# Reshaping a nanobody against a Crp/Fnr family regulator

A glutamine sits on a strand of our target, a Crp/Fnr family transcriptional regulator from Salinicoccus, offering a polar side chain amid leucine and isoleucine. The starting design, a 112-residue nanobody, lays its CDR2 loop over this spot, while CDR3 reaches toward a pair of histidines. All the structures and binding outcomes here are computed, and none has been measured.

Target sequence: MFVEYLSSMKVFEALNKEEISAIAEIAYHKNIEKDTHLFHMGEGMTNVYFVVKGNMKIYLIDEEDREQIINFLAKNEMFPHHAILRSDPYLANALSTENSEVVFIDKGTLKV

Starting nanobody: EVQLVESGGGLVQAGGSLRLSCVASGISLENVLLAWYRQPPGNERDWVATIFRTIPRYADSVKGRFTVSRDNAKNTLYLQMNSLEPEDTATYYCWDEKGNIWGQGTLVTVSS

Backbone model:
Amino acid sequence: MFVEYLSSMKVFEALNKEEISAIAEIAYHKNIEKDTHLFHMGEGMTNVYFVVKGNMKIYLIDEEDREQIINFLAKNEMFPHHAILRSDPYLANALSTENSEVVFIDKGTLKV
Amino acid sequence: EVQLVESGGGLVQAGGSLRLSCVASGISLENVLLAWYRQPPGNERDWVATIFRTIPRYADSVKGRFTVSRDNAKNTLYLQMNSLEPEDTATYYCWDEKGNIWGQGTLVTVSS
């Protein structure tokens, strides 16, 4: 289990050992190579991601096929920021800009 | 502190139009992803439209009928709703994605 990663994350820093273990049972770890999309705008939102290491570009494409960057997300940041309680699609594209590691949780599990 | 206040809701006959406004304070709208959501009676909030800079996006159910826009000088986000149908009946909210700030909502009722 990746309890060490979870314990080091600021969003979980107030949790005790038992609480961290419970989150570890529903969370997954993934290594992401540079220049890999985690999701595209319009896809059905299934996962919420937390960046453990690396960097993610959050962006849209305009009518002239140019990237319009909304934000860059780094260690200890969650994305999508507010997907947990809604059934909306992903509202932007997410692309790794370097080799990255993420923790993710299925959105349906968080609703329970 | 960011505040969003919606207005312009009301009762309208099917086929009619309404223009909703969302006045923002404490934030510049220029480089913020803003959205309209709606909550039909007895249902979860559904995404309606987003705008980032000059890039609007729409849910399939409203495309061609609704137009999102903004006036940065007035710090105001708009939703022009045309060809309204009873299924558009909902409380409409504006939303700041980055800050996770919601307005109080404005009720739109479309009657047959």

Residues are numbered sequentially along each chain, without an antibody numbering scheme. Each step makes one or more substitutions in the best design so far.

Step 1. F52K puts lysine in place of a CDR2 phenylalanine that rests against target residues L60, Q68, I69 and I70. Introduced into the starting design, it produces a large loss in predicted binding and is dropped. No reliable bound structure emerges, but a charged side chain probably suits this mostly greasy patch poorly.

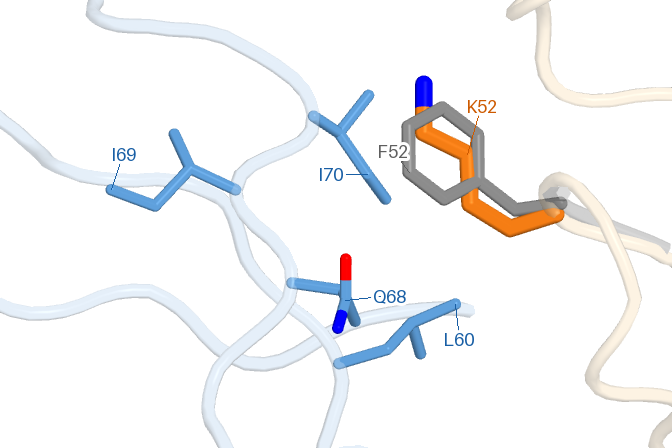
F52K is laid onto the earlier pose beside target L60, Q68, I69 and I70, with the old side chain gray, the new one orange and target residues blue. Here and below, any dashes link polar atoms that lie close in one sampled model; some don't hold up in repeat predictions, and the text doesn't count them.

Step 2. R53Y, I55G and G99D come together. The binder's R53 hydrogen-bonds to target Q68, its I55 lies against L60, D62 and Q68, and its G99 grazes H82. The thing to know about this trio is that it greatly weakens the modelled interaction, so it is discarded. The new contacts are uncertain. Stripping away the isoleucine side chain could matter, though the blame cannot be divided.

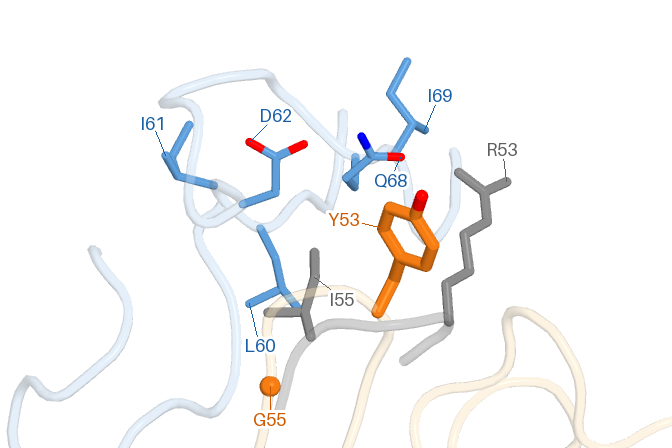
I55G and R53Y are shown with target L60, I61, D62, Q68 and I69.

Step 3. Next comes F52H, which changes the ring facing target L60, Q68, I69 and I70. Predicted binding is sharply diminished, and phenylalanine stays. The variant cannot be placed with confidence. Histidine is aromatic but smaller and more polar, which suggests that a ring alone is not enough.

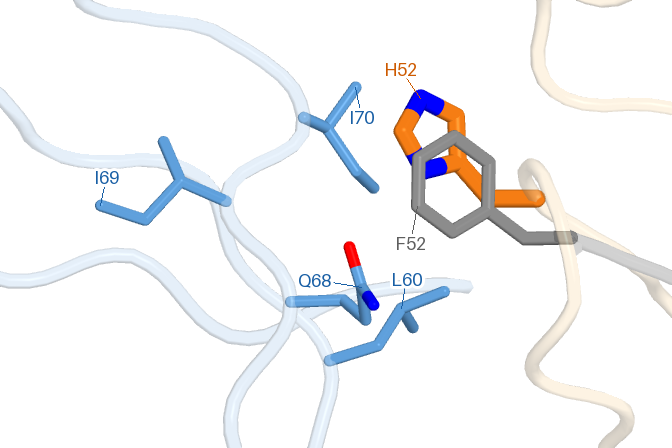
F52H is shown with target L60, Q68, I69 and I70.

Step 4. K98E reverses the charge of a CDR3 residue that only brushes target H81 and H82. In the prediction, it renders the binder about as sticky as before, and it is not adopted. The glutamate just reaches H81, so the position is probably too peripheral for its charge to count for much.

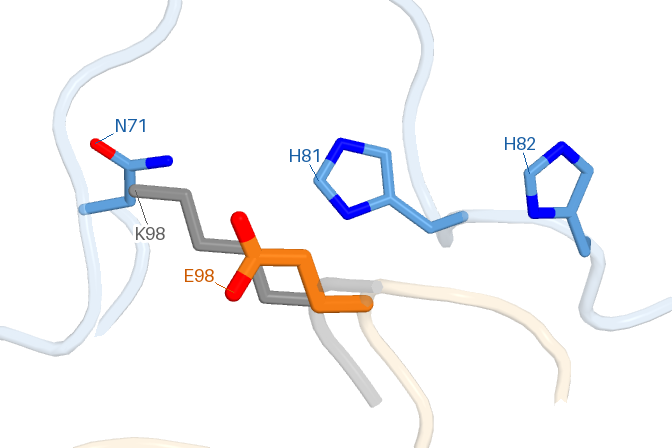
K98E is shown with target N71, H81 and H82.

Step 5. F52D, R57M and N100S alter both loops. Besides the phenylalanine on the target's strands, they replace R57, which leans on target M41 and hydrogen-bonds to the backbone of I61, and N100, which sits against target H82. The variant's computed affinity falls steeply, and it is set aside without a trustworthy pose. Aspartate on a hydrophobic patch is a plausible cause, but it is not tested alone.

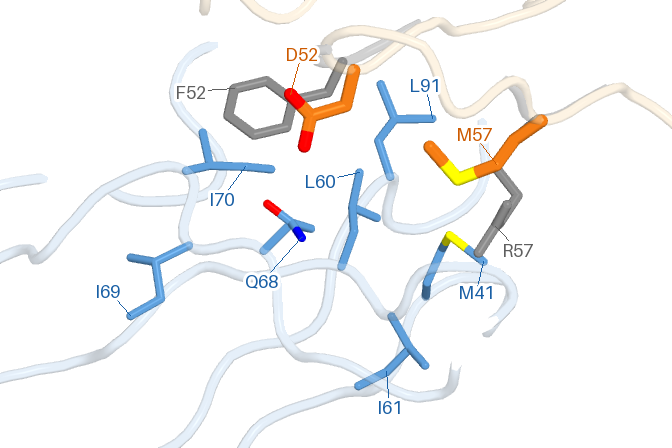
F52D and R57M are laid onto the earlier pose near target M41, L60, I61, Q68, I69, I70 and L91.

Step 6. R53D swaps the arginine that hydrogen-bonds to target Q68 for a short acidic residue. With it, predicted binding weakens, so arginine remains. Where the aspartate would sit is unclear, but it lacks arginine's reach and hydrogen-bond donors, and the link to Q68 is likely lost.

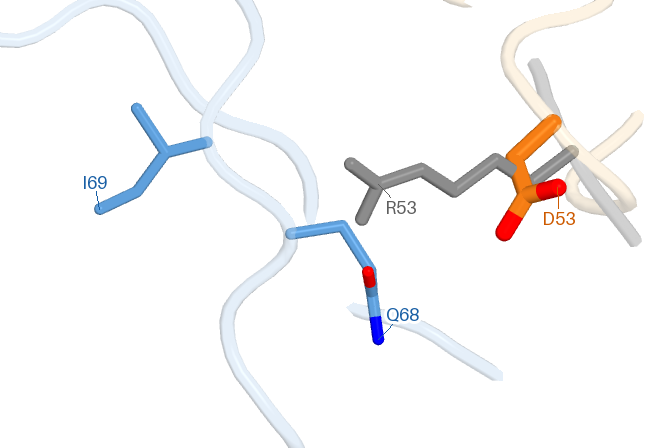
R53D is shown with target Q68 and I69.

Step 7. F52W enlarges the ring that covers target L60, Q68, I69 and I70. Introduced into the best design so far, it produces a loss in predicted binding, milder than with lysine or histidine, and is rejected. There is no dependable pose to inspect. Tryptophan may preserve some hydrophobic character while being too bulky to fit well.

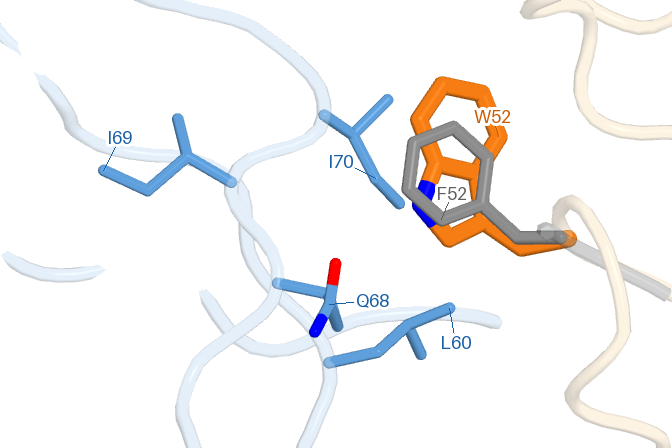
F52W is shown with target L60, Q68, I69 and I70.

Step 8. R53L, W95M and E97G replace the binder's hydrogen-bond partners for target Q68 (R53) and H81 (E97), along with the tryptophan resting on target L91. What matters about this set is that it severely weakens the computed interaction, and it goes no further. The binding geometry is unresolved. Giving up polar links and a broad ring at once may simply remove too much.

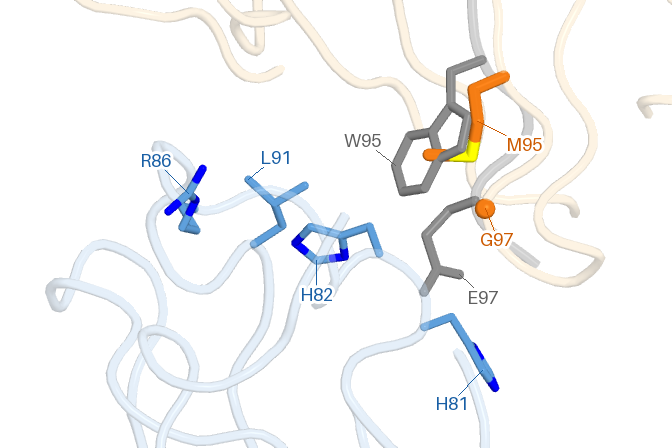
E97G and W95M are shown with target H81, H82, R86 and L91.

Step 9. Here we examine F52V, which trades the ring on target L60, Q68, I69 and I70 for a small branched side chain. Modelled binding is greatly diminished, and F52 is retained. No convincing complex is found. Valine is hydrophobic, so the patch seems to need size and shape as well as greasiness.

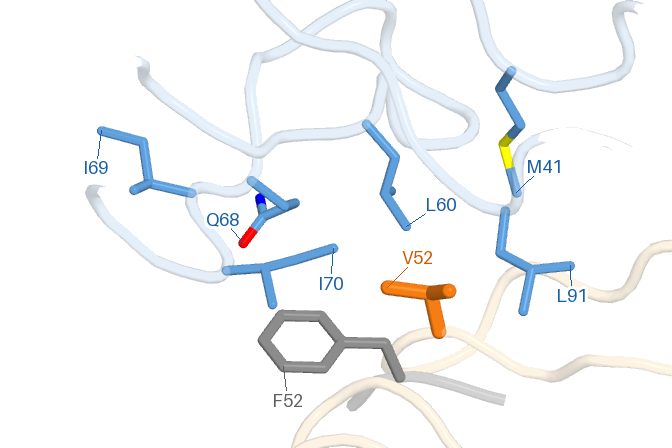
F52V is shown with target M41, L60, Q68, I69, I70 and L91.

Step 10. N100P puts proline into CDR3, where asparagine lies against target H82. It leaves the binder's expected stickiness essentially unchanged and is not carried forward. The proline gives up H82 and only skims H81, suggesting that the asparagine's contact contributes little.

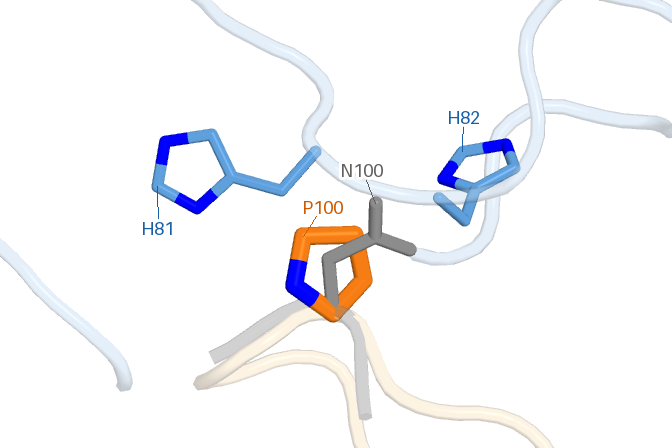
N100P is shown with target H81 and H82.

Step 11. R53G, R57A and K98E remove the arginine bonded to target Q68, the arginine touching M41 and I61, and the lysine near H81 and H82. Predicted affinity decreases drastically, so the starting design stands. The variant has no credible pose. Since K98E alone is about neutral, suspicion falls on the CDR2 substitutions or on the combination.

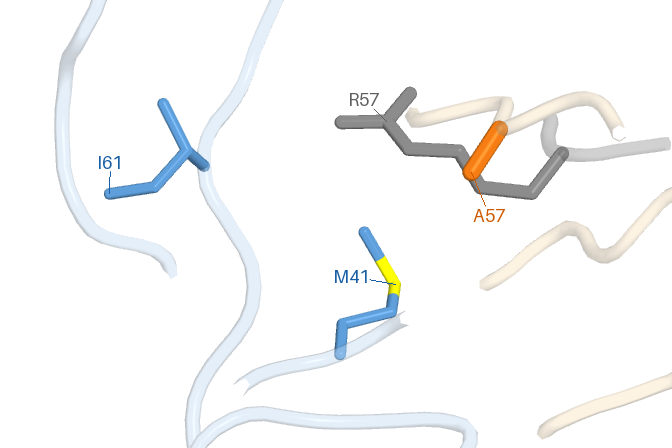
R57A is shown with target M41 and I61.

Step 12. F52L and I55L put leucine at both binder positions that cover target L60 and Q68, while N100Y adds a ring beside target H82. With these, modelled binding weakens greatly, and none is kept. The new contacts cannot be read reliably. Both CDR2 substitutions preserve hydrophobicity, so shape may be the issue, although the tyrosine could also contribute.

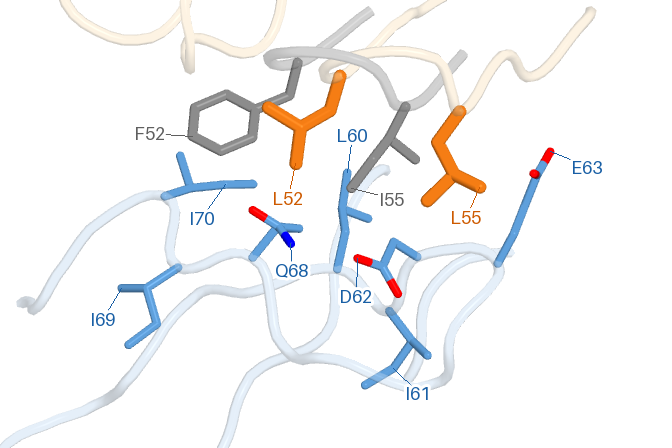
F52L and I55L are shown with target L60, I61, D62, E63, Q68, I69 and I70.

Step 13. T50D, I55V and E97S change a threonine lightly touching target L91, the isoleucine on L60, D62 and Q68, and the glutamate bonded to H81. Introduced together, they produce a large loss in predicted binding and are abandoned. With no secure pose, the cause is open: a charge beside leucine, reduced packing and a lost hydrogen bond are all candidates.

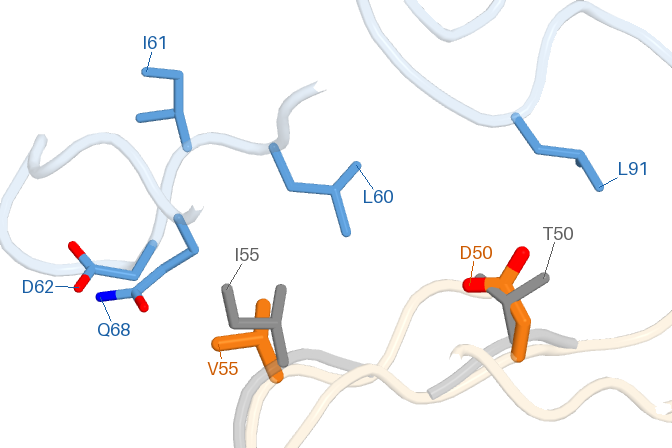
I55V and T50D are laid onto the earlier pose near target L60, I61, D62, Q68 and L91.

Step 14. R57N shortens and neutralizes the CDR2 residue that leans on target M41 and hydrogen-bonds to the I61 backbone. The thing to know about R57N is that it strengthens the predicted interaction, making this variant the best design so far. Asparagine keeps the M41 contact but loses the hydrogen bond, so the contacts do not explain the gain. Perhaps a compact, uncharged residue is easier to accommodate beside methionine.

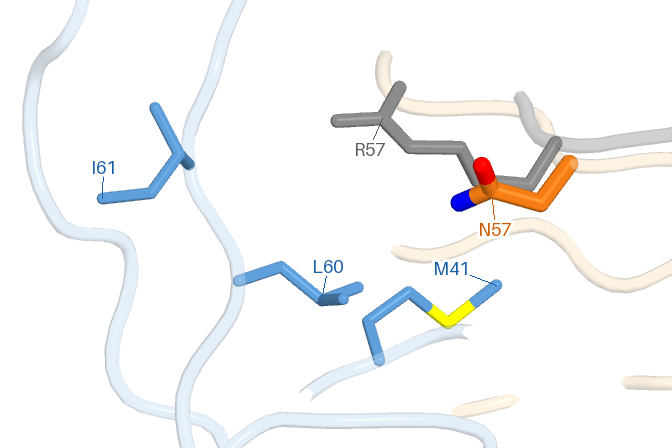
R57N is shown with target M41, L60 and I61.

Step 15. With N57 in place, we examine R53T, which again replaces the arginine bonded to target Q68. Computed binding is diminished, and R53 stays. Threonine makes no lasting contact with the target. Because a neutral residue loses ground here, as aspartate does, the likely common cause is too short a reach to Q68.

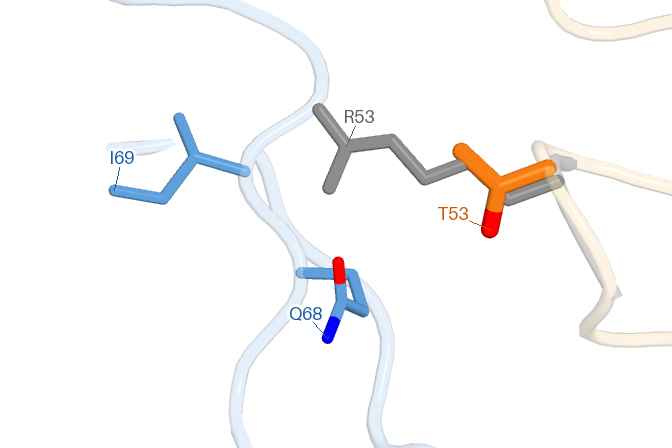
R53T is shown with target Q68 and I69.

Step 16. L34H, E97Y and N100D are added to the R57N design. There, L34 in CDR1 has no persistent target contact, E97 hydrogen-bonds to target H81, and N100 both rests on and hydrogen-bonds to target H82. The set renders the binder stickier in the prediction, and all three substitutions are carried forward. Y97 lies against target I70, N71, F79 and H81, hydrogen-bonds to N71, and has a backbone hydrogen bond with H81. D100 still touches H82 without the hydrogen bond, and H34 makes no steady contact. The tyrosine, pairing a broad ring with a polar tip, is the most visible explanation, but no variant isolates it.

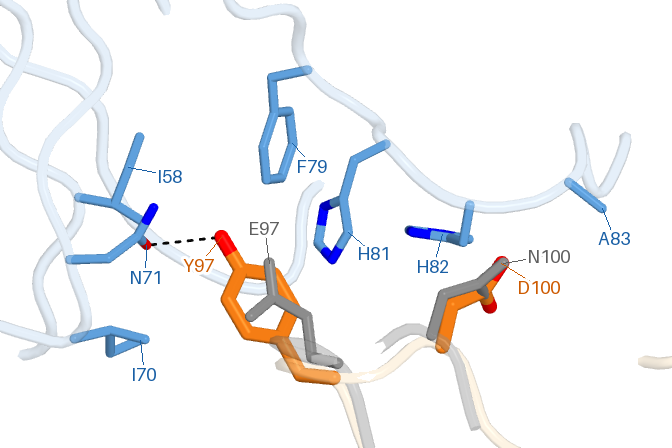
E97Y and N100D are shown with target I58, I70, N71, F79, H81, H82 and A83.

Step 17. T50V exchanges a hydroxyl for a methyl group on a CDR2 residue that now sits against target L91. The variant's predicted affinity decreases, so threonine is kept. Valine only grazes M41 and L91, although the binder's W47 gains contact with target M41 and its I55 with target I61. The contacts give no clear reason for the loss, but the hydroxyl may help hold the local geometry.

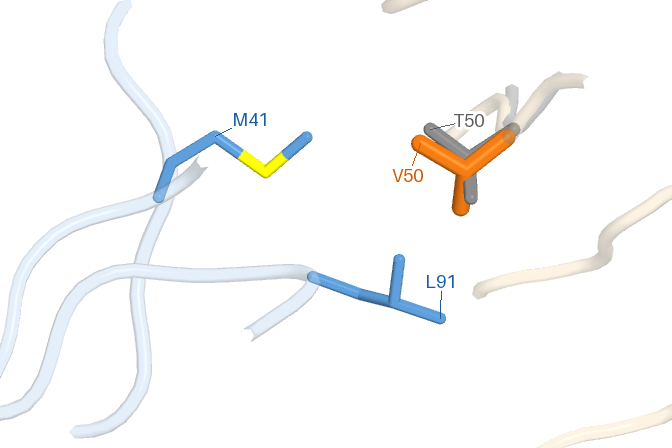
T50V is shown with target M41 and L91.

The best design overall is the one from step 16, carrying L34H, R57N, E97Y and N100D. It is predicted to bind far better than the starting nanobody, with moderate confidence in the modelled interface.

Final nanobody: EVQLVESGGGLVQAGGSLRLSCVASGISLENVLHAWYRQPPGNERDWVATIFRTIPNYADSVKGRFTVSRDNAKNTLYLQMNSLEPEDTATYYCWDYKGDIWGQGTLVTVSS

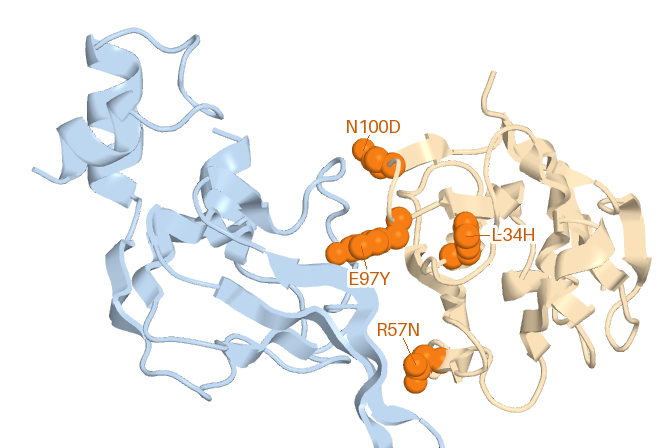
The whole final complex is shown with the target pale blue, the binder pale orange and the side chains that differ from the start as orange spheres.

So what does this target want from a binder? On its strands, the predictions favor phenylalanine at binder position 52, covering L60, Q68, I69 and I70, and a long hydrogen-bond donor, arginine, at 53 to reach Q68. Isoleucine at 55 extends that cover, though it is only ever replaced alongside other residues. Asparagine is preferred to arginine at 57, beside target M41, and threonine to valine at 50, beside target L91.

Around the target's histidines, the predictions favor tyrosine at binder position 97, at least in company with H34 and D100, while positions 98 and 100 each tolerate the single substitution tried. The binder's W95 rests on target H82 and L91. The framework also holds this target loop in the model, with Y37 on L85 and D88, W47 on P89 and L91, and a salt bridge from E44 to R86, though none of these framework residues is varied.

The predictions argue most firmly against making position 52 charged, polar or small, and also against enlarging it or shortening position 53. They favor preserving that CDR2 core and seeking gains around it.